Side-chain edits in a minibinder against 6,7-dimethyl-8-ribityllumazine synthase

The target is 6,7-dimethyl-8-ribityllumazine synthase from Gammaproteobacteria.

Target sequence: MNDAPDFKDCFNNIAKKKILIVSTTWNKDLLSPLMDVITKTANDHKVDHEISFCPGSLELAASIIRAKPDQYDGVLAIGLVIRGDTPHFKLVSKQSFQDLASVALEFHSTPLINGVLTVDNKVQAEERINPEKMNKGKEFIESLFQMMSS

Starting binder sequence: SIDVSLRVDLKKKRATLFAVDDSDKGTKEFFAEFNYKTNEEVLDNFDKFLDAVFDDEDVEVSFDLF

Structure prediction before any mutation:
């Protein structure tokens, strides 16, 4: 029995709003459980969503712009950069974050959550993704809902 | 792993930068807060902040961002 109404009131007036989720095909299999949590959580709160994919984290910002983010009530960028898997870990991570910040400032009326995971190895990625561990997918979508709330 | 957050108060024209680097060497936290006039100022400061977080060989860089 849940008698904590404050938790149920975290996300005021989000039902029937629409969000854009852009995720990468790079590391898609690792990201899949995180995407499942995101879509389930959106459905549980009756928030409509569209999902599109781009090759990697460097393409997230441009893909969001092409999708016309101001037509959505919120945007969620999802990616995974693993230090051992890329010789350009710092470049990809820093440039992806910088480009997403630029989109967020340009389209400031539409909340944007940066859900690009930057980790040292696959174990760290799985810990952040796993719903029974860090469950970052839930953290990302709930942060977006908070910013969308009126 | 590195978690990075940029939060902007558009009404007050104030930006907050926060990052946590949680590695085998322990946890480091990075924080900066500043007033701004243009989006370019925010992005420039964010770039310097990201350099401090990702390339960090000098703690002074993160302290002197603003």
């Amino acid at each position: 029995m849940n008698d904590a109404p404050d938790f149920k009131d975290c996300f005021n007036n989000i039902a029937k709003k629409k969000i854009l989720i852009v995720s990468t095909t790079w590391n898609k299999d690792l990201l899949s459980p995180l995407m499942d949590v995101i879509t389930k959580t959106a459905n549980d709160h009756k928030v409509d969503h569209e999902i599109s994919f781009c090759p990697g984290s460097l393409e997230l910002a441009a893909s969001i712009i092409r999708a016309k983010p101001d037509q959505y009530d919120g945007v969620l960028a999802i990616g995974l950069v693993i230090r051992g898997d890329t010789p350009h870990f710092k470049l990809v991570s820093k440039q992806s974050f910088q480009d997403l910040a630029s989109v967020a400032l340009e389209f400031h009326s539409t909340p944007l959550i940066n859900g690009v995971l930057t980790v040292d190895n696959k174990v760290q990625a799985e810990e952040r993704i796993n719903p029974e561990k860090m469950n970052k997918g839930k953290e990302f979508i709930e942060s977006l809902f908070q910013m969308m709330s009126s | 792993s590195i978690d990075v957050s940029l939060r902007v108060d558009l009404k007050k024209k104030r930006a907050t930068l926060f990052a946590v680097d949680d590695s085998d060497k322990g946890t480091k936290e990075f924080f900066a807060e500043f007033n701004y006039k243009t989006n370019e100022e925010v992005l420039d400061n964010f770039d310097k902040f990201l350099d401090a977080v990702f390339d960090d060989e000098d703690v002074e860089v993160s302290f002197d961002l603003f």

All structures and binding outcomes described here are computed predictions, and none has been measured in an experiment.

Variant 1. The edit is L10→F, in a binder loop where the leucine rests against target H108. It leaves the design a stronger predicted binder. The phenylalanine keeps H108 and also reaches target L105, so the larger ring probably covers more nonpolar surface. Several polar contacts rearrange elsewhere, including a new hydrogen bond from binder N39 to the backbone of target L105. F10 is carried forward.

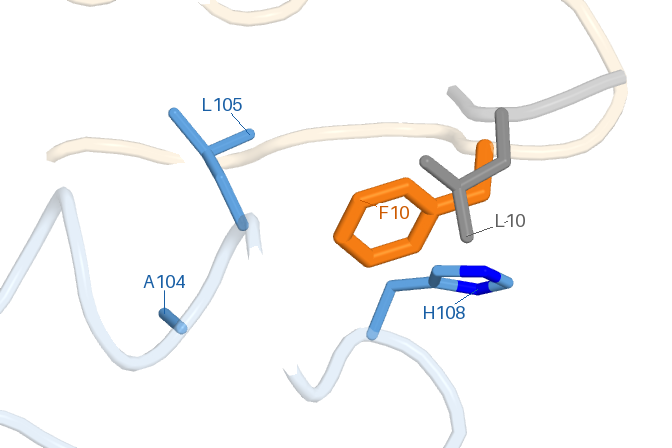
L10→F with target A104, L105 and H108, showing the old side chain in gray, the new one in orange and the target's residues in blue. Here and below, any dashes link polar atoms that lie close in one sampled model; the text goes by what most predictions agree on, which may be fewer bonds.

Variant 2. The edit L43→K lies in the binder's helix, where the leucine packs against target A101, S102 and L105 and its backbone hydrogen-bonds to Q98. It would seem that this edit leaves predicted affinity lower than that of the best design so far. The lysine retains S102 and L105 but loses A101 and the hydrogen bond. A flexible, charged chain is probably a poor substitute for a branched one on this largely nonpolar patch.

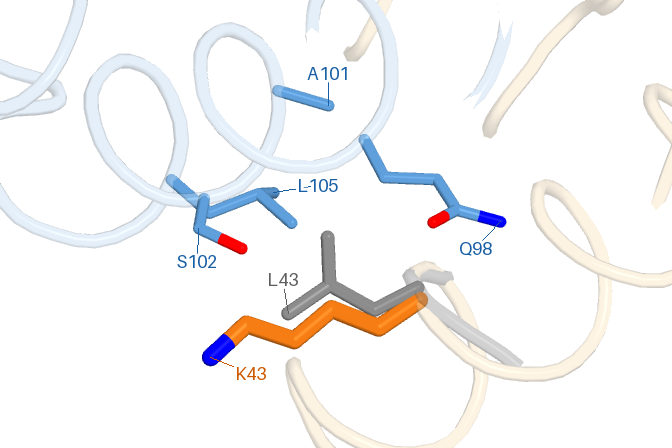
L43→K with target Q98, A101, S102 and L105.

Variant 3. F46→N replaces a ring on the binder's helix that lies against target F97, Q98 and A101. When introduced into this binder, it impairs predicted binding. The asparagine only grazes those residues, and binder L43 loses its hydrogen bond to target Q98, although binder D47 gains one. A short polar side chain apparently cannot fill the space the ring occupied.

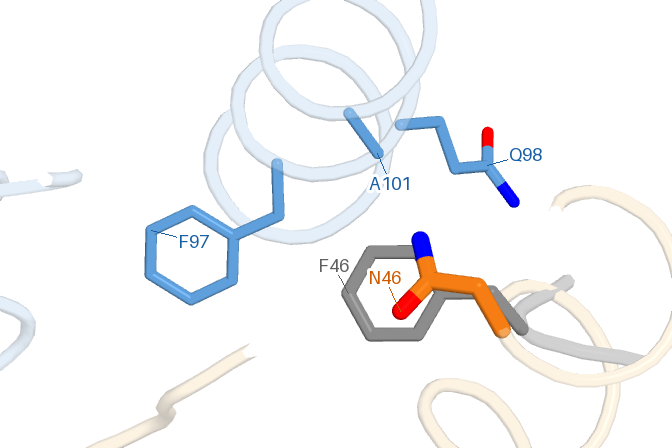
F46→N with target F97, Q98 and A101.

Variant 4. The edit D47→S concerns a helix aspartate of the binder that makes only glancing contact with target Q98. Here predicted binding improves. The backbone at position 47 now hydrogen-bonds to Q98, while a salt bridge from binder D3 to target R128 disappears. A small, neutral side chain may let the helix settle more comfortably beside Q98. S47 joins F10 in the best design so far.

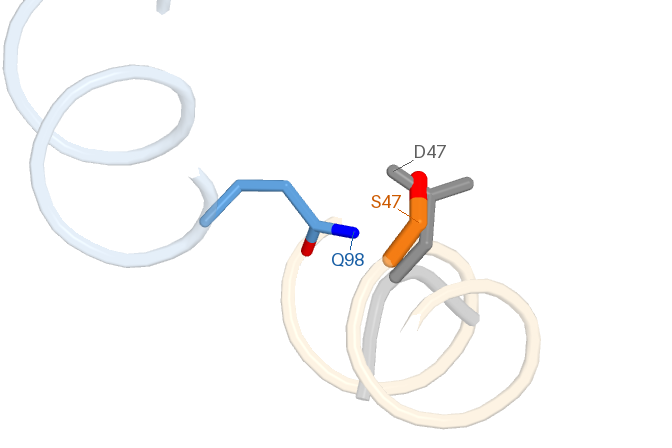
D47→S with target Q98.

Variant 5. L43→A shortens the binder leucine that contacts target A101, S102 and L105. The change hurts predicted binding severely. The alanine preserves the backbone hydrogen bond to target Q98 but none of the packing, which suggests that the side chain's nonpolar contact supplies most of this position's value.

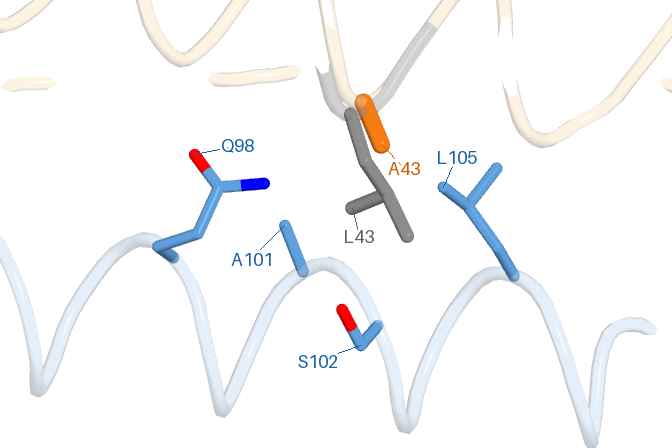
L43→A with target Q98, A101, S102 and L105.

Variant 6. L43→F puts an aromatic ring in place of the same leucine, over target A101, S102 and L105. It leaves the design a much weaker binder in the model. The ring lies against target Q98 and S102, giving up A101, L105 and the backbone hydrogen bond, and binder F46 loses contact with Q98. Taken with the lysine and alanine results, this suggests that the site needs leucine's shape as well as its hydrophobicity.

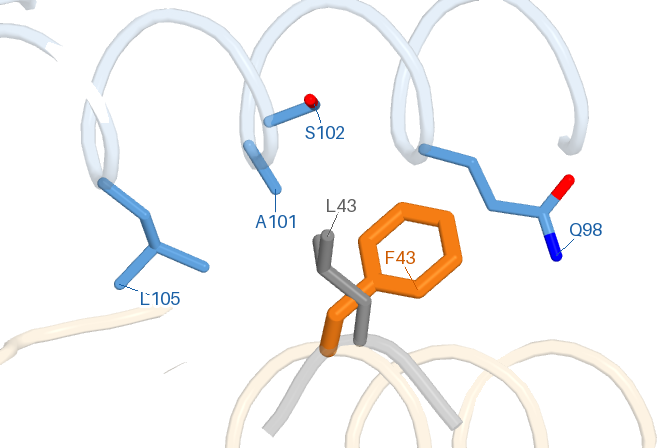
L43→F with target Q98, A101, S102 and L105.

Variant 7. N39→D and L50→M are made together in the binder's helix. The asparagine touches target L105 and hydrogen-bonds to its backbone, and the leucine packs against target K94, F97 and Q98. Together they appear to leave predicted affinity about where it was. The aspartate stays against L105 but cannot donate the hydrogen bond, and binder S47 loses its bond to Q98. The methionine keeps all of the leucine's partners, as might be expected of a flexible nonpolar chain of similar size. Neither edit is retained.

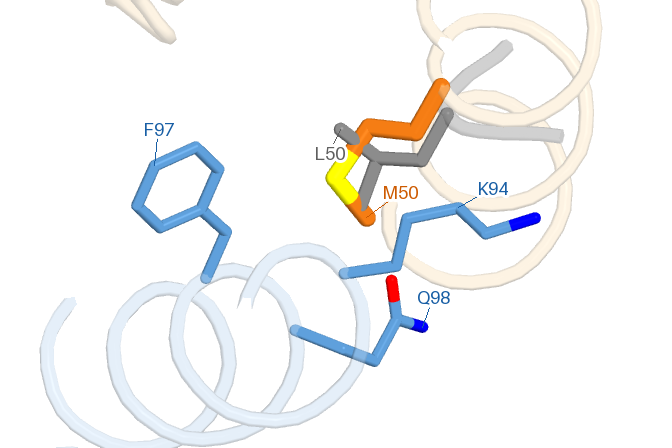
L50→M with target K94, F97 and Q98.

Variant 8. L43→F is paired with F54→N. Binder L43 sits on target A101, S102 and L105, while binder F54 packs among target F89, S93, K94, F97 and T118 and makes a backbone hydrogen bond to K90. In this binder, the pair greatly impairs predicted binding. No reliable bound arrangement emerges, so new contacts cannot be assigned. Removing so well surrounded a ring is plausibly costly, but L43→F is very damaging alone, and the share due to F54→N is unknown.

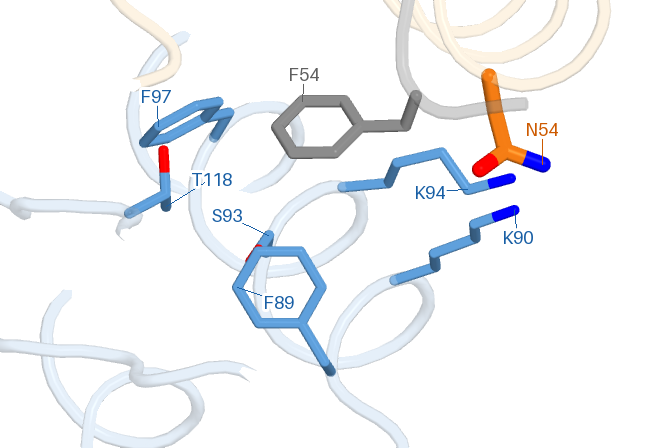
F54→N, with the variant laid onto the earlier design's pose, beside target F89, K90, S93, K94, F97 and T118.

Variant 9. The edits are F10→M, where the binder's ring touches target L105 and H108, and L50→F, where its leucine touches target K94, F97 and Q98. With this pair, predicted binding worsens sharply. M10 keeps only H108, and F50 loses Q98. The binder also shifts on the target, parting binder S1 from target V119 and D120, and binder L6 from target A101. A rigid ring at position 50 may displace the helix, though the lost contact at position 10 could contribute too.

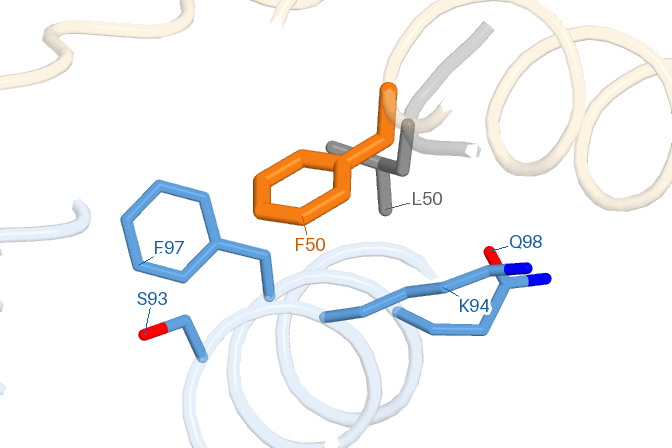
L50→F with target S93, K94, F97 and Q98.

Variant 10. L50→D and F54→Q replace binder residues on neighboring helical turns. Both touch target K94 and F97, with L50 also reaching Q98 and F54 reaching F89, S93 and T118. The double change is predicted to hurt binding badly, and the model cannot place the binder with confidence. Charged and polar groups probably suit the surface around F97 poorly, but the two effects cannot be separated.

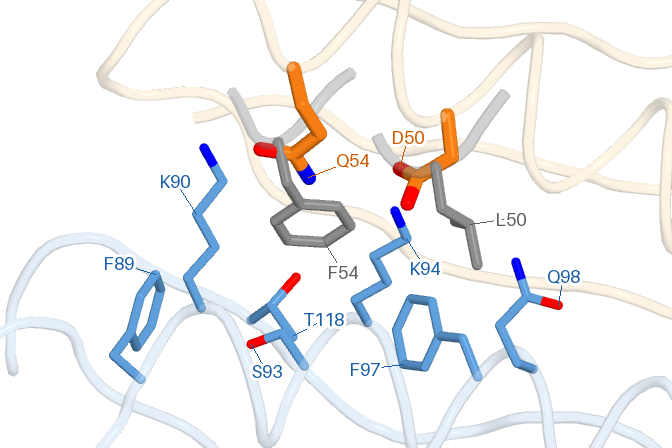
F54→Q and L50→D with target F89, K90, S93, K94, F97, Q98 and T118.

Variant 11. D22→E lengthens an aspartate on the binder's second strand that just brushes target Q124, and F46→Y adds a hydroxyl to the ring lying against target F97, Q98 and A101. Together they leave the design a stronger predicted binder. The glutamate forms a salt bridge with target R128, presumably thanks to its longer reach. The tyrosine preserves the ring's packing, while binder F54 loses its backbone hydrogen bond to target K90. The salt bridge is an attractive explanation, but neither edit is tested alone. Both are carried forward with F10 and S47.

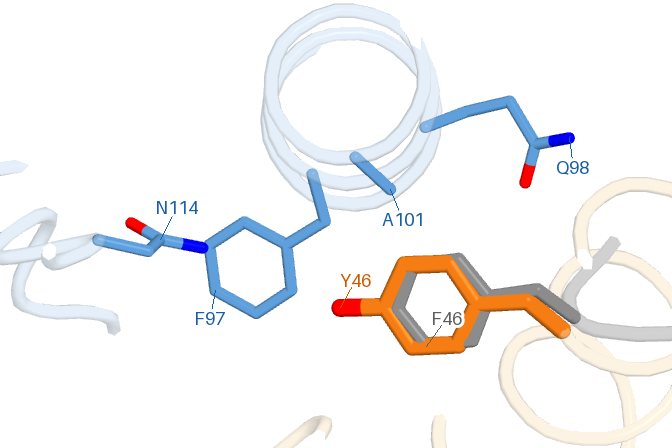
F46→Y with target F97, Q98, A101 and N114.

Variant 12. V42→I enlarges a helix valine of the binder that rests on target L105. It would seem that this leaves predicted affinity essentially unchanged. The isoleucine still touches L105, but binder V8 no longer does, so the added bulk may merely take over a neighbor's contact. The valine stays.

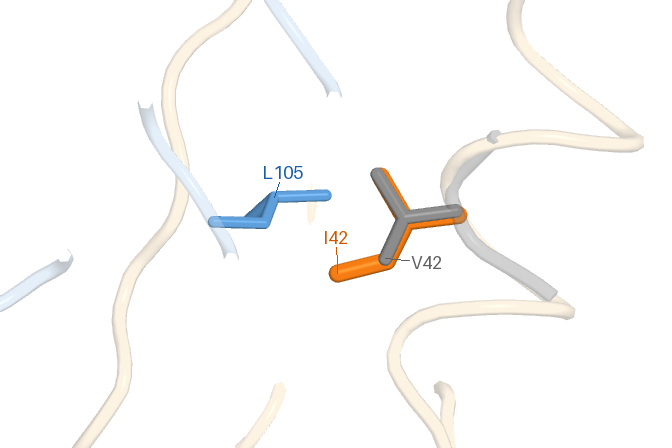
V42→I with target L105.

Variant 13. L6→A trims a leucine on the binder's first strand that touches target A101, and Y46→H changes the ring against target F97, Q98 and A101. When introduced together, they impair predicted binding. The alanine makes no lasting contact with the target. The histidine keeps F97 and A101 and hydrogen-bonds to Q98, while binder L50 gains contact with Q98 and binder F54 recovers its bond to target K90. These gains apparently do not offset the reduced nonpolar bulk around A101, for which either edit could be responsible.

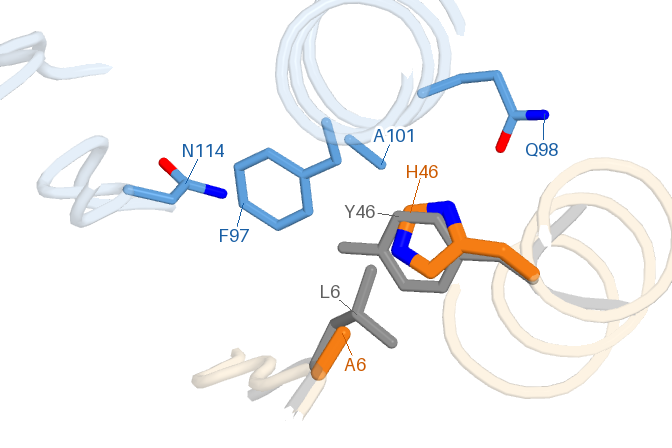
Y46→H and L6→A with target F97, Q98, A101 and N114.

Variant 14. S1→R alters the binder's first residue, which touches target V119, hydrogen-bonds to R128 and makes backbone hydrogen bonds to D120 and Q124. With this edit, predicted binding worsens. The arginine keeps the bond to D120, loses the others along with the V119 contact, and lies against R128. Repulsion between the positive charges and the loss of the serine's close polar fit probably both contribute.

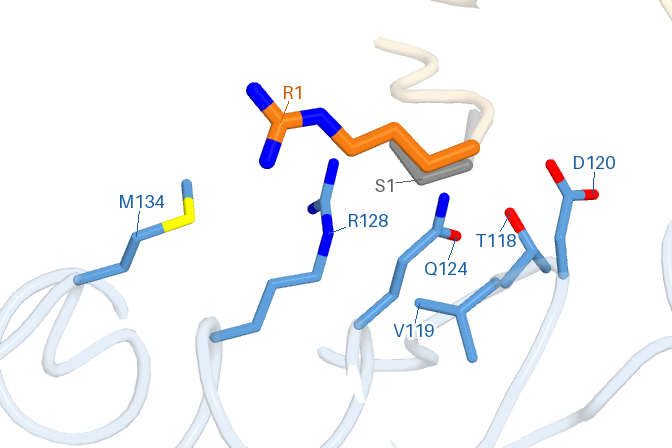
S1→R with target T118, V119, D120, Q124, R128 and M134.

Variant 15. L65→D changes a loop residue near the binder's C-terminus that has no persistent contact with the target. The change is roughly neutral for predicted binding. The aspartate also stays clear of the target, which probably explains why so large a change in chemistry matters so little. It is not carried forward.

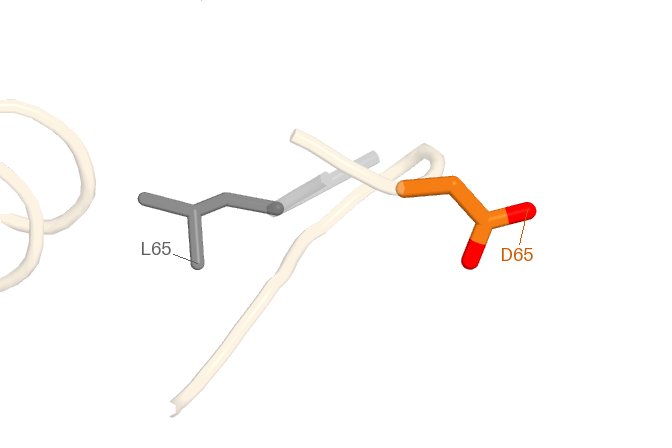
L65→D, with the old binder laid onto the new pose and no target residue close enough to be drawn.

Variant 16. L6→M and V42→M replace the binder residues that touch target A101 and L105, respectively. They leave the design about an equally good binder in the model. Each methionine keeps its predecessor's partner, although binder V8 loses target L105 and binder F54 loses target F97. Both positions seem to accept another nonpolar chain without evident profit, and neither edit is kept.

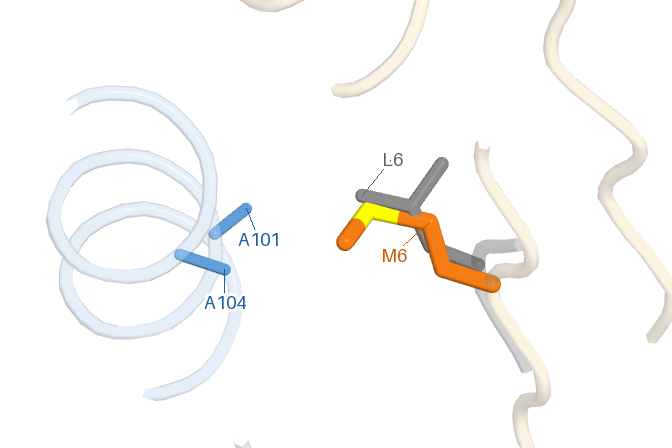
L6→M with target A101 and A104.

Variant 17. I2→L is combined with V42→L. Binder I2, on the first strand, pairs with target T118 through backbone hydrogen bonds, and binder V42 rests on target L105. The combination appears to leave predicted affinity lower. Both leucines preserve those interactions. Farther away, binder D55 loses its salt bridge to target K94 and binder F54 trades target T118 for K90, while binder S47 gains a hydrogen bond to K94. The contacts offer no clear explanation for the decline, and the edits are not retained.

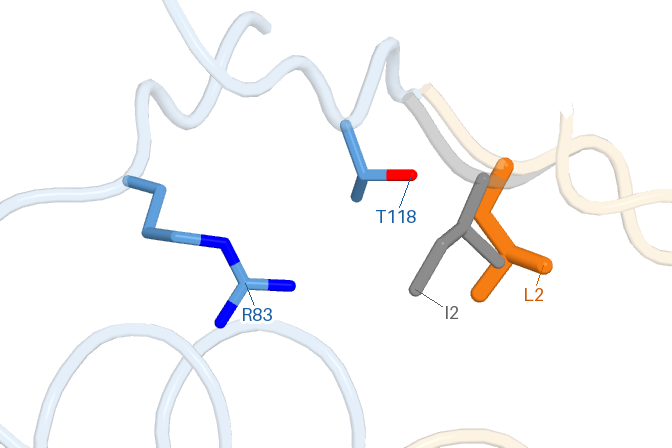
I2→L with target R83 and T118.

The best design overall is variant 11, which carries L10→F, D22→E, F46→Y and D47→S. It is predicted to bind far better than the starting design, and its interface is modelled with confidence.

Final binder sequence: SIDVSLRVDFKKKRATLFAVDESDKGTKEFFAEFNYKTNEEVLDNYSKFLDAVFDDEDVEVSFDLF

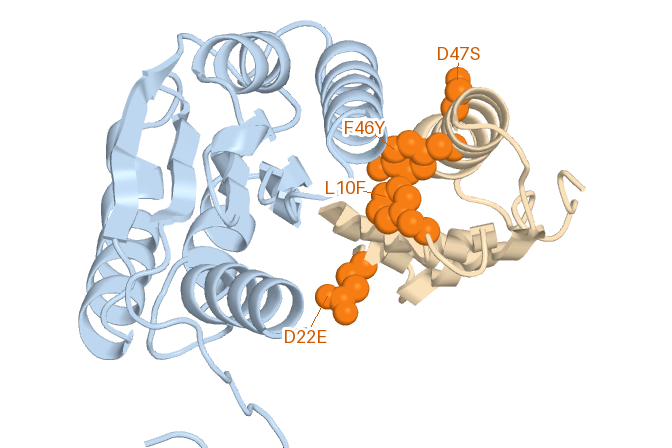
The whole final complex, with the target in pale blue, the binder in pale orange and the side chains that differ from the start as orange spheres.

The predictions favor a binder that lays well-fitted nonpolar side chains along the target helix running from F89 to L105. Binder position 43 is the clearest case, with leucine over target A101, S102 and L105 preferred to every replacement tried. Position 46 favors a large ring, phenylalanine or tyrosine, against target F97, Q98 and A101, and position 10 favors phenylalanine spanning target L105 and H108. Leucine, or apparently methionine, suits position 50, and phenylalanine fits at 54 beside target F89 and F97, though these positions are only changed in combinations. Positions 6 and 42 tolerate some nonpolar alternatives.

Around this core, the predictions favor serine at binder positions 1 and 47, beside target R128 and Q98 respectively. The best design also has a glutamate at 22 that reaches target R128, backbone pairing between binder I2 and target T118, and salt bridges from binder D51 and D55 to target K94. The models argue against shrinking, charging or enlarging binder L43, placing a short polar residue at 46, making 50 and 54 polar together, or bringing a positive charge up against target R128.